Designing a minibinder against bacterial shikimate kinase

A methionine sits on a glycine-rich loop of bacterial shikimate kinase, flanked by aromatic and charged side chains. That site was the target for a 65-residue binder of three helices. All structures and outcomes here were computed, so any judgement of binding is a prediction untested by experiment.

Target sequence: MKSNIVLIGFMGVGKGRTARALAEKTGMFAVDCDDLIESFSNMKVREIFSEFGEPRFRELEQQVAVWLQKQVRNTIISTGGGFFNVPNIRKIGKVVYLHADFNQILETIYAHPNAKKKIKKRPLLNDLAKARTLHESRLPLYRNVADIEIQVGGKTVEQISNAIIKKARLK

Starting binder: MSETARAEMLFLEEALARLSEKPGVDPDIVRELEEEAEEIKEAGGPGSEDAAQRLFDRVMDILFQ

Predicted starting complex, target first:
Amino acid sequence: MKSNIVLIGFMGVGKGRTARALAEKTGMFAVDCDDLIESFSNMKVREIFSEFGEPRFRELEQQVAVWLQKQVRNTIISTGGGFFNVPNIRKIGKVVYLHADFNQILETIYAHPNAKKKIKKRPLLNDLAKARTLHESRLPLYRNVADIEIQVGGKTVEQISNAIIKKARLK
Amino acid sequence: MSETARAEMLFLEEALARLSEKPGVDPDIVRELEEEAEEIKEAGGPGSEDAAQRLFDRVMDILFQ
Repeated sequence: MKSNIVLIGFMGVGKGRTARALAEKTGMFAVDCDDLIESFSNMKVREIFSEFGEPRFRELEQQVAVWLQKQVRNTIISTGGGFFNVPNIRKIGKVVYLHADFNQILETIYAHPNAKKKIKKRPLLNDLAKARTLHESRLPLYRNVADIEIQVGGKTVEQISNAIIKKARLK
Repeated sequence: MSETARAEMLFLEEALARLSEKPGVDPDIVRELEEEAEEIKEAGGPGSEDAAQRLFDRVMDILFQ
């Protein structure tokens, strides 16, 4: 048994915050895949893309994925946007999909009084529709690789962490 | 810039606006994050989606501290 927890999900669901809260509650270390890529390459993610292109970045992702599978145990792993596509993701550990509905993600971003005024001024309705379509297109991809799905909308990081601990049977 | 990158930039720009209004955040940090967001937007090519998502998650982490 790998004992690793792999957090995936759409932007804004709190993968990093959840990983840190899990680490605190369980005593497990937490690492982020994009941090590992940057540390290994001594380059920022955007620099890797601009200087070497997407194939190089995906190659580095796969190298991290293989290393995690072979060498890492009892660790909480947060992931970047494309990491769920690595072919060995389920061999790394238990894949936990953090799910929020699109409107719940909007509520997180725009729940500030000034943010509501800025929504009326800033976002075009077409841009919001495109963001919703992106979210909808990602849903089956995340579900295809997930071992566990956690509903995160409207929940605190403590509630989410407790749900993960229960469903993944940690400690 | 792809439609996906534009959608992600929407969320990033809103998160940065909210961050710039949060009390107690170092203005130099906000400026550095805003500069990085502009670089991602101007690049617009391959990888801008991944970079935008990564920056957005960092901004949201600071917001929720």

The methionine, target Met11, met the binder's first and third helices. On the first, binder Phe11 lay among target Phe10, Met11, Phe102, Leu106, Ile109 and Ala131. On the third, binder Phe56 covered target Met11, Gly12 and Ile109, while binder Arg54 and Asp61 formed salt bridges. Each design below changed binder residues in the working design, the best so far, and was compared with it.

1. Asp50→Pro left the score about level, and the starting binder remained the working design. Near the beginning of the third helix, the aspartate had paired with target Arg58 but also sat close to the like charge of target Glu61. Proline kept the contact with target Phe49 and added Phe57. Losing a salt bridge may have been offset by less repulsion and more nonpolar packing.

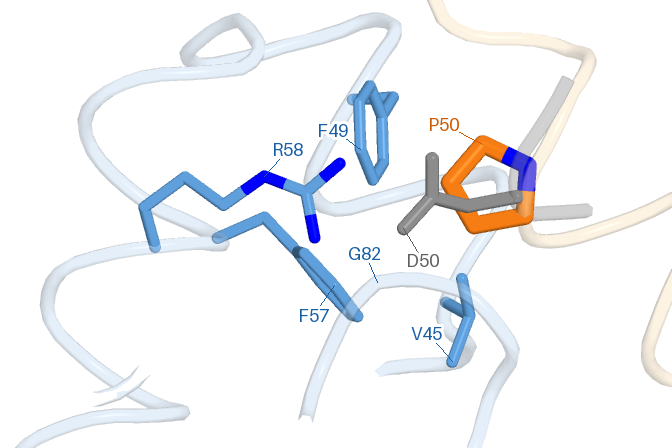
Asp50→Pro near target Phe49, Phe57 and Arg58, with the old side chain gray, the new one orange and target residues blue. Here and below, any dashes link polar atoms that lie close in one sampled model; some don't hold up in repeat predictions, and the text doesn't count them.

2. Arg18→His/Glu21→Ala/Ile40→Val also scored about the same and was not kept. Binder Arg18 had rested against target His112, whereas histidine hydrogen-bonded to the backbone of target Ile109 and lay against Tyr110 and Ala115. Binder position 21 only grazed the target in either form, and Val40 on the second helix reached target Arg46. The added contacts brought no net benefit.

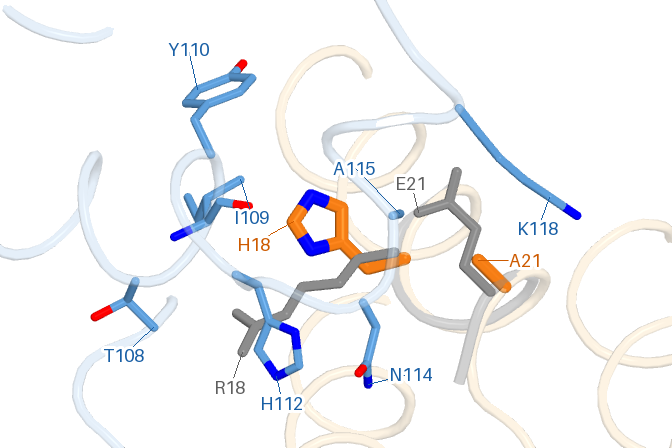
Arg18→His and Glu21→Ala beside target Ile109, Tyr110, His112 and Asn114.

3. With Arg6→Ala/Leu10→Val/Glu39→Tyr/Ala51→Pro, the score again hardly moved, so the working design stayed. Alanine removed a positive charge near target Lys130, but the shorter Val10 lost target Leu128. Binder Tyr39 traded a salt bridge with target Arg46 for packing and a hydrogen bond to target Ser50, and Pro51 added target Val45 and Phe49. Gains and losses may have cancelled.

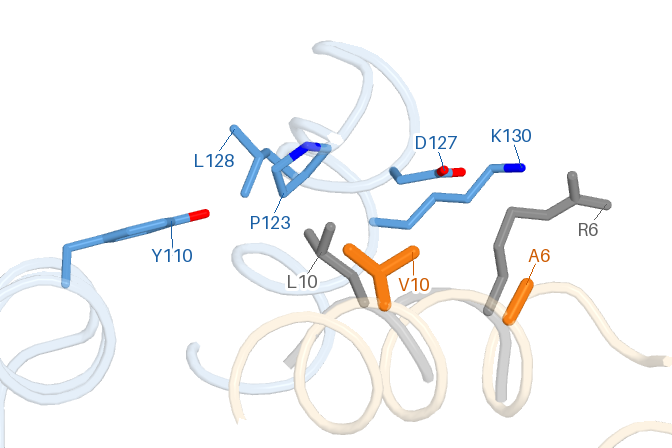
Leu10→Val and Arg6→Ala near target Pro123, Asp127, Leu128 and Lys130.

4. Ala15→Ser/Met60→Leu/Asp61→Ser was far inferior by the score and was discarded. The complex could not be modelled reliably, leaving only the old contacts as clues. Binder Ala15 had just brushed target Ile109, and Met60 had rested on target Thr108. Binder Asp61 had paired with target Arg17 and Arg20, so removing its charge was a plausible cost.

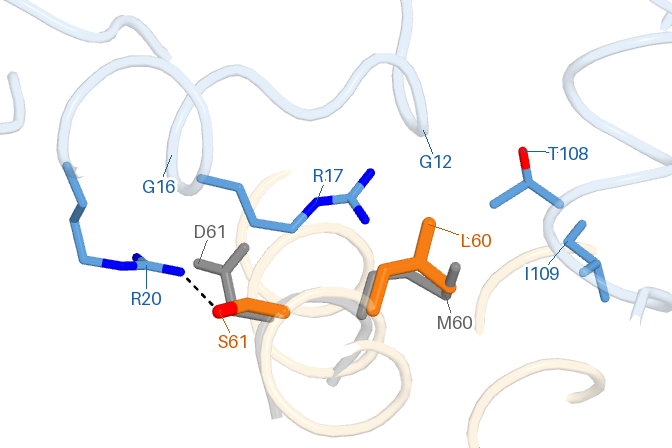
Met60→Leu and Asp61→Ser near target Arg17, Arg20 and Thr108.

5. Glu8→Arg/Leu10→Arg/Phe11→Ile fell far below the working design by the score and was dropped. Its placement on the target was uncertain. Arginines replaced first-helix residues that had lain against target Met11 and against Pro123, Asp127 and Leu128. Isoleucine, meanwhile, lacks the reach and flat face that probably suited phenylalanine to its hydrophobic pocket.

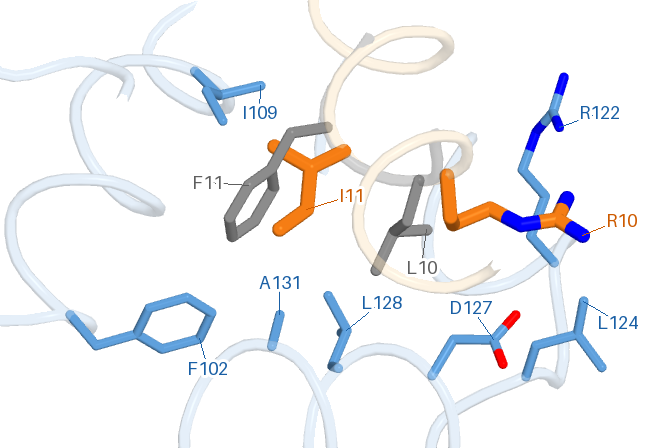
Phe11→Ile and Leu10→Arg among target Phe102, Ile109, Asp127 and Leu128.

6. The score rated Glu8→Arg/Phe11→Leu/Gln53→His/Arg54→Asn inferior, and it too was set aside. No dependable arrangement emerged. Binder Gln53 had hydrogen-bonded to the backbone of target Gly81, and Arg54 had paired with target Asp32, Asp35 and Glu38, which neutral asparagine cannot do. With the two first-helix contacts to target Met11 also altered, no single cause could be assigned.

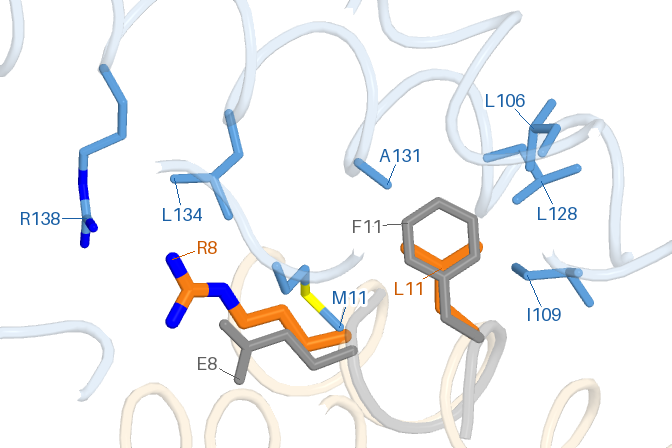
Phe11→Leu and Glu8→Arg near target Met11, Ile109, Ala131 and Arg138.

7. Phe11→Tyr/Glu13→Ala/Glu36→Val/Asp61→Pro proved much inferior by the score and was rejected. The model could not settle where it sat. Tyrosine brought a hydroxyl to a position with nonpolar surroundings, while binder Val36 and Pro61 removed acids that had paired with target Arg46, Arg17 and Arg20. Proline could also have distorted the third helix. Binder Glu13 had held no lasting contact.

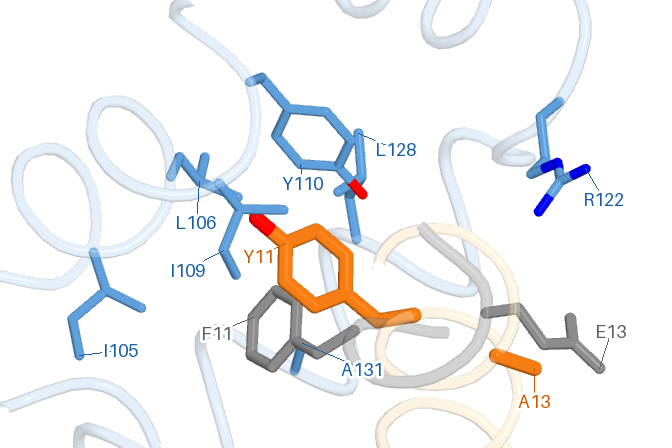
Phe11→Tyr and Glu13→Ala, laid onto the earlier design's pose, near target Leu106, Ile109, Tyr110 and Ala131.

8. For Phe11→Leu/Glu14→Leu/Arg18→Tyr/Phe56→Leu, the result was markedly inferior by the score, and nothing was kept. Again the model gave no trustworthy complex. Binder Glu14 and Arg18 had touched target Tyr110 and His112, respectively. Both phenylalanines had covered target Met11 and Ile109, and shrinking them together may have left that surface poorly filled.

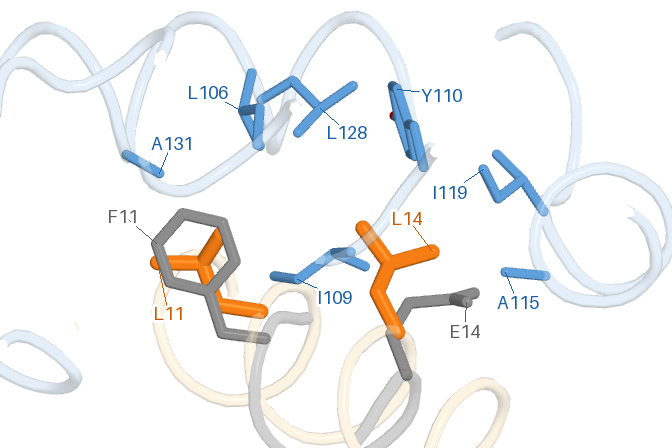
Phe11→Leu and Glu14→Leu near target Leu106, Ile109, Tyr110 and Ala131.

9. Phe64→Tyr was roughly equal to the working design by the score and did not replace it. Near the binder's C-terminus, phenylalanine had lain against target Arg17 and Thr108. Tyrosine stayed on Thr108 and hydrogen-bonded to its backbone but lost Arg17, apparently an even exchange.

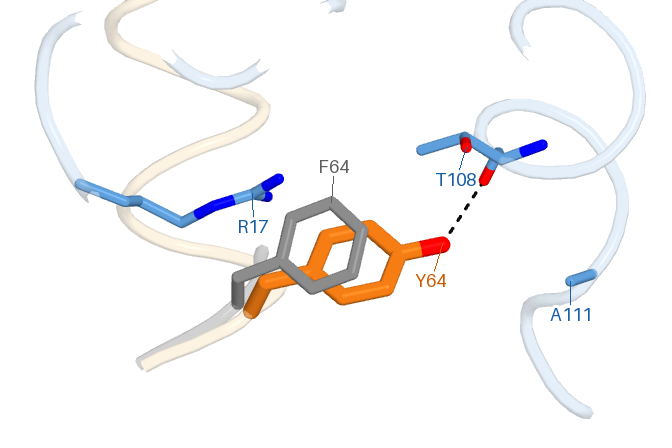
Phe64→Tyr beside target Arg17, Thr108 and Ala111.

10. Glu14→Asp/Ala17→Phe/Asp50→Asn/Asp61→Phe came out inferior by the score and was abandoned. The new contacts could not be determined. Binder Glu14, which had touched target Tyr110, was shortened, and Ala17 had been largely clear of the target. Since the first design had tolerated losing the charge at binder position 50, losing the bridges from Asp61 to target Arg17 and Arg20 seemed the likelier cost.

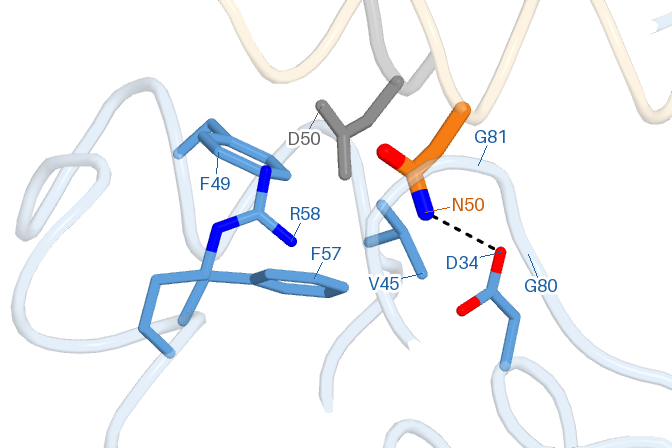
Asp50→Asn near target Asp34, Phe49, Phe57 and Arg58.

11. Ala7→Ile/Asp50→Tyr/Met60→Ile was superior by the score and became the working design. Binder Ala7 had touched only target Ala131, while isoleucine also reached Asp127, Lys130 and Leu134. Binder Tyr50 gave up the salt bridge to target Arg58, but packed against Val45, Phe49 and Phe57 and hydrogen-bonded to Asp34, suiting a nonpolar patch with an acidic edge. Binder Ile60 stayed on target Thr108. Binder Glu3, Arg6 and Glu8 gained salt bridges with target Lys130, Asp127 and Arg138, respectively. Fuller packing probably helped, though no change was tested alone.

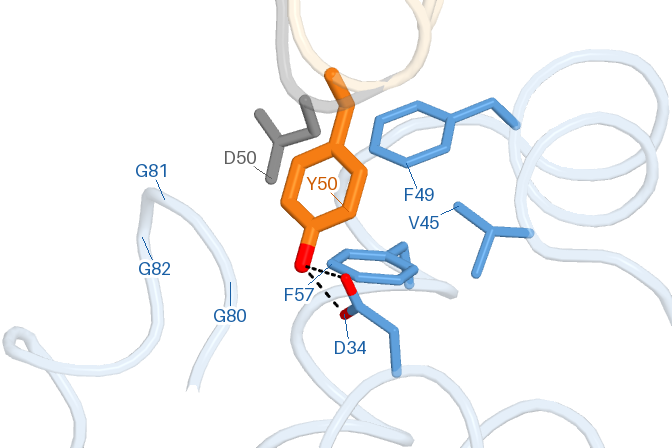
Asp50→Tyr among target Asp34, Val45, Phe49 and Phe57.

12. Ile7→Lys/Leu10→Asp/Tyr50→Val/Arg54→Lys was far inferior by the score and was not adopted. The complex became too uncertain to read. Lysine placed a positive charge where binder Ile7 had touched target Lys130, and aspartate a negative one where Leu10 had touched target Asp127, so both risked repulsion. Valine removed the ring and hydroxyl of binder Tyr50. Lys54 kept the charge, but not the forked tip, that had engaged target Asp34 and Glu38.

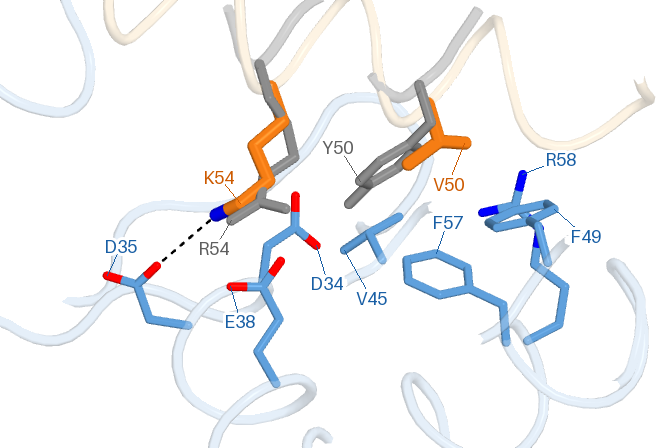
Tyr50→Val and Arg54→Lys near target Asp34, Glu38, Val45 and Phe57.

13. Arg18→Gln gave a design superior by the score, and it was carried forward. Both side chains lay against target Ile109 and Tyr110, so the direct contacts did not explain the gain. Elsewhere, binder Glu14 acquired a hydrogen bond to the backbone of target Leu124, Phe11 exchanged target Ile109 for Phe10, and Ile60 reached Ile109. The smaller, neutral residue may have let the binder settle slightly differently.

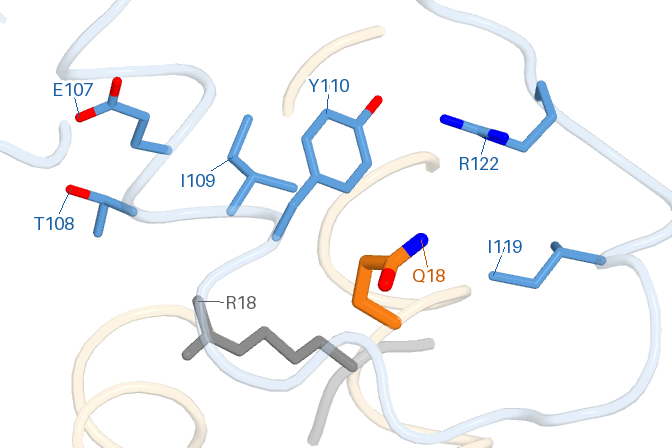
Arg18→Gln beside target Ile109, Tyr110 and Arg122.

14. By the score, Thr4→Arg/Phe11→Trp/Glu21→Tyr/Tyr50→Arg was greatly inferior, and the working design stood. Binder Arg4 still touched target Leu134 but crowded the like charge of Arg138, which lost its bridge to binder Glu8. Binder Arg50 paired with target Asp34 and Glu61, yet lost Phe49 and approached Arg58. Binder Trp11 traded target Leu124 for Ile109, and position 21 stayed on target Ile119. Repulsion may have outweighed the new salt bridges.

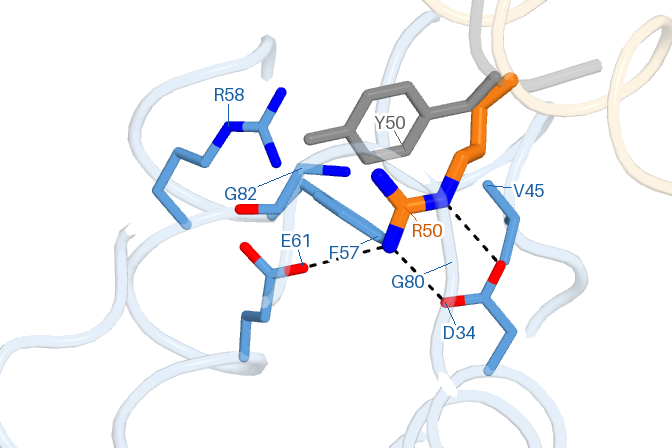
Tyr50→Arg among target Asp34, Phe57, Arg58 and Glu61.

15. Glu13→Asp was inferior by the score, so the glutamate was retained. In the working design it had reached target Pro123, which aspartate, one carbon shorter, no longer held. Binder Glu14 and Gln53 also lost their hydrogen bonds to the backbone of target Leu124 and Gly81. Length evidently mattered even with the charge preserved, perhaps along with aspartate's weaker preference for helices.

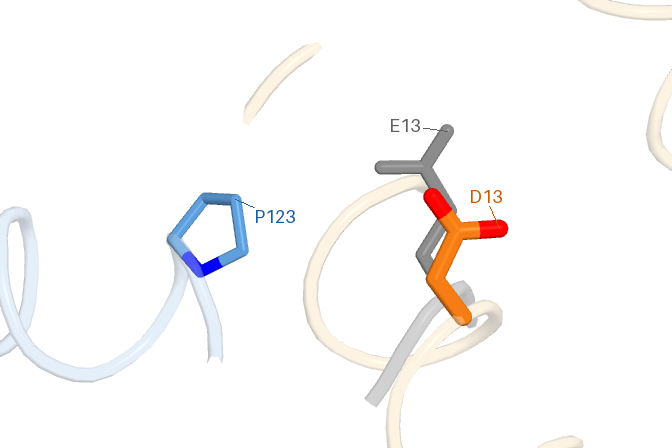
Glu13→Asp beside target Pro123.

16. Leu10→Tyr/Phe56→Tyr/Ile60→Met scored as much inferior and went no further. Binder Tyr10 hydrogen-bonded to target Tyr110 and kept Pro123, but gave up Leu124 and Asp127. Binder Tyr56 kept the contacts with target Met11, Gly12 and Ile109, possibly burying its hydroxyl at a cost. Binder Met60 lost target Ile109, and Glu8 its bridge to target Arg138.

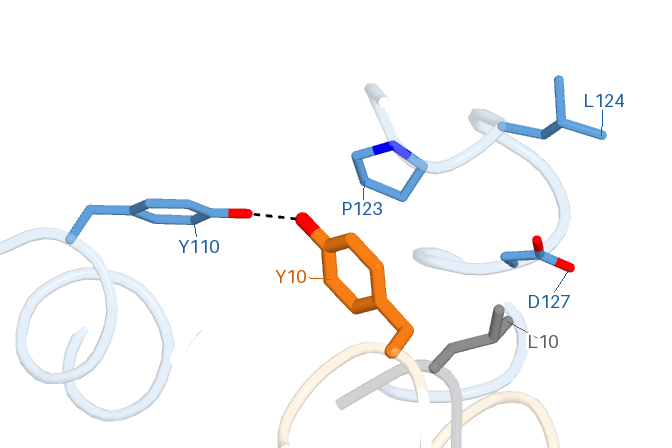
Leu10→Tyr near target Tyr110, Pro123, Leu124 and Asp127.

17. Ile7→Ala/Glu13→Met/Phe56→Tyr likewise was far inferior by the score and was left behind. Binder Ala7 kept only target Ala131, surrendering Asp127, Lys130 and Leu134, and Met13 did not hold target Pro123. Binder Tyr56 again had the same neighbours as phenylalanine. Thinner packing along the first helix was a likely contributor, though the shared tyrosine could have hurt both this design and the previous one.

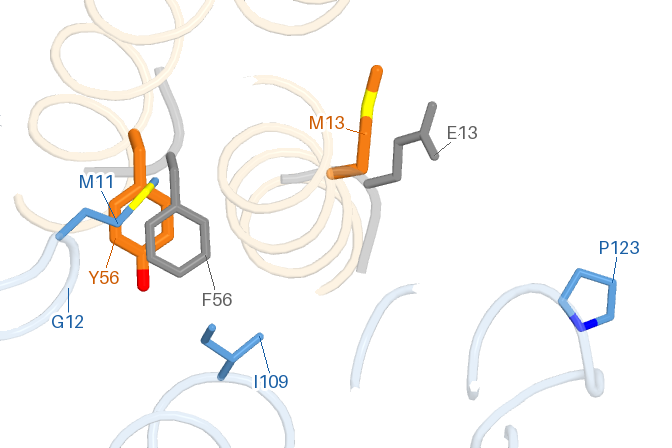
Phe56→Tyr and Glu13→Met near target Met11, Gly12, Ile109 and Pro123.

18. The score judged Ser20→Ala/Ala51→Leu/Asp61→Glu/Phe64→Asn superior, making it the new working design. Binder position 20 remained clear of the target, and Leu51 touched target Arg46 as alanine had. Binder Glu61 kept the bridge to target Arg20 but lost Arg17. Binder Asn64 replaced ring packing with a hydrogen bond to the backbone of target Thr108, and Leu63 reached target Ile109. Tyrosine had made a similar bond without benefit, so the gain could not be pinned on it. Alanine and glutamate may also have steadied their helices.

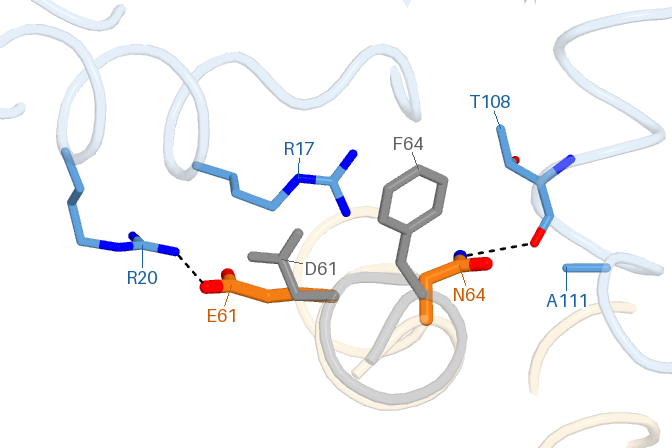
Phe64→Asn and Asp61→Glu near target Arg17, Arg20 and Thr108.

19. Phe11→Ile/Glu14→Asp/Arg54→Tyr/Leu63→His was sharply inferior by the score and was not kept. Binder Ile11 only skimmed the pocket that phenylalanine had filled. Binder Asp14 still hydrogen-bonded to target Tyr110 but lost the bridge to Arg122 and the backbone bond to Leu124. Binder Tyr54 replaced salt bridges to target Asp34 and Glu38 with packing and a hydrogen bond, and His63 scarcely met target Ile109. These losses probably added up.

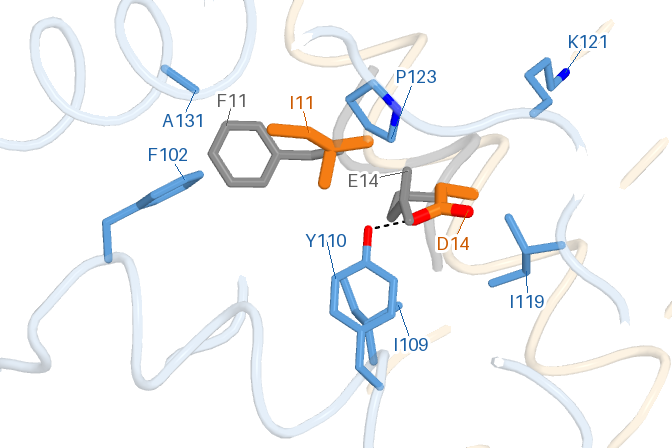
Glu14→Asp and Phe11→Ile near target Phe102, Ile109, Tyr110 and Ala131.

The best binder was design 18, which also carried the changes from designs 11 and 13. It was far superior to the start by the score, and its interface was predicted with confidence.

Final binder: MSETARIEMLFLEEALAQLAEKPGVDPDIVRELEEEAEEIKEAGGPGSEYLAQRLFDRVIEILNQ

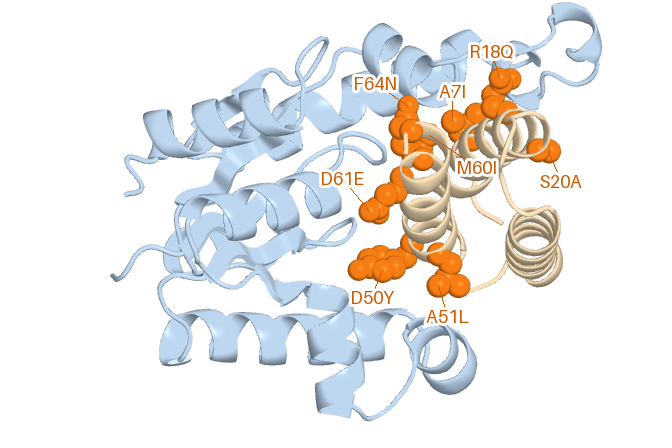
The whole final complex, with the target pale blue, the binder pale orange and side chains that differ from the start as orange spheres.

The predictions favored a nonpolar centre, with binder Phe11 in the pocket formed by target Phe10, Met11, Phe102 and Ile105, and binder Phe56 over target Met11, Gly12 and Ile109. Every design that replaced either was inferior, although other changes always came along. Around them, the preferred binder used aliphatic Ile7 against target Ala131 and Leu134, Leu10 against Pro123 and Leu124, and Ile60 against Thr108 and Ile109. Its Tyr50 offered a ring to target Phe49 and Phe57 and a hydroxyl to Asp34.

At the rim, the predictions favored matching charges with enough reach: binder Arg54 for target Asp34 and Glu38, Glu14 for Arg122, Glu8 for Arg138, and an acid at binder position 61 for Arg20. Single changes supported glutamine over arginine at binder position 18 and glutamate over aspartate at 13. They disfavored designs that shrank the central rings or added hydroxyls to them, shortened the first helix's contacting glutamates, removed the charge at binder position 54 or 61, or placed like charges beside target Arg58, Asp127, Lys130 or Arg138 at the expense of packing.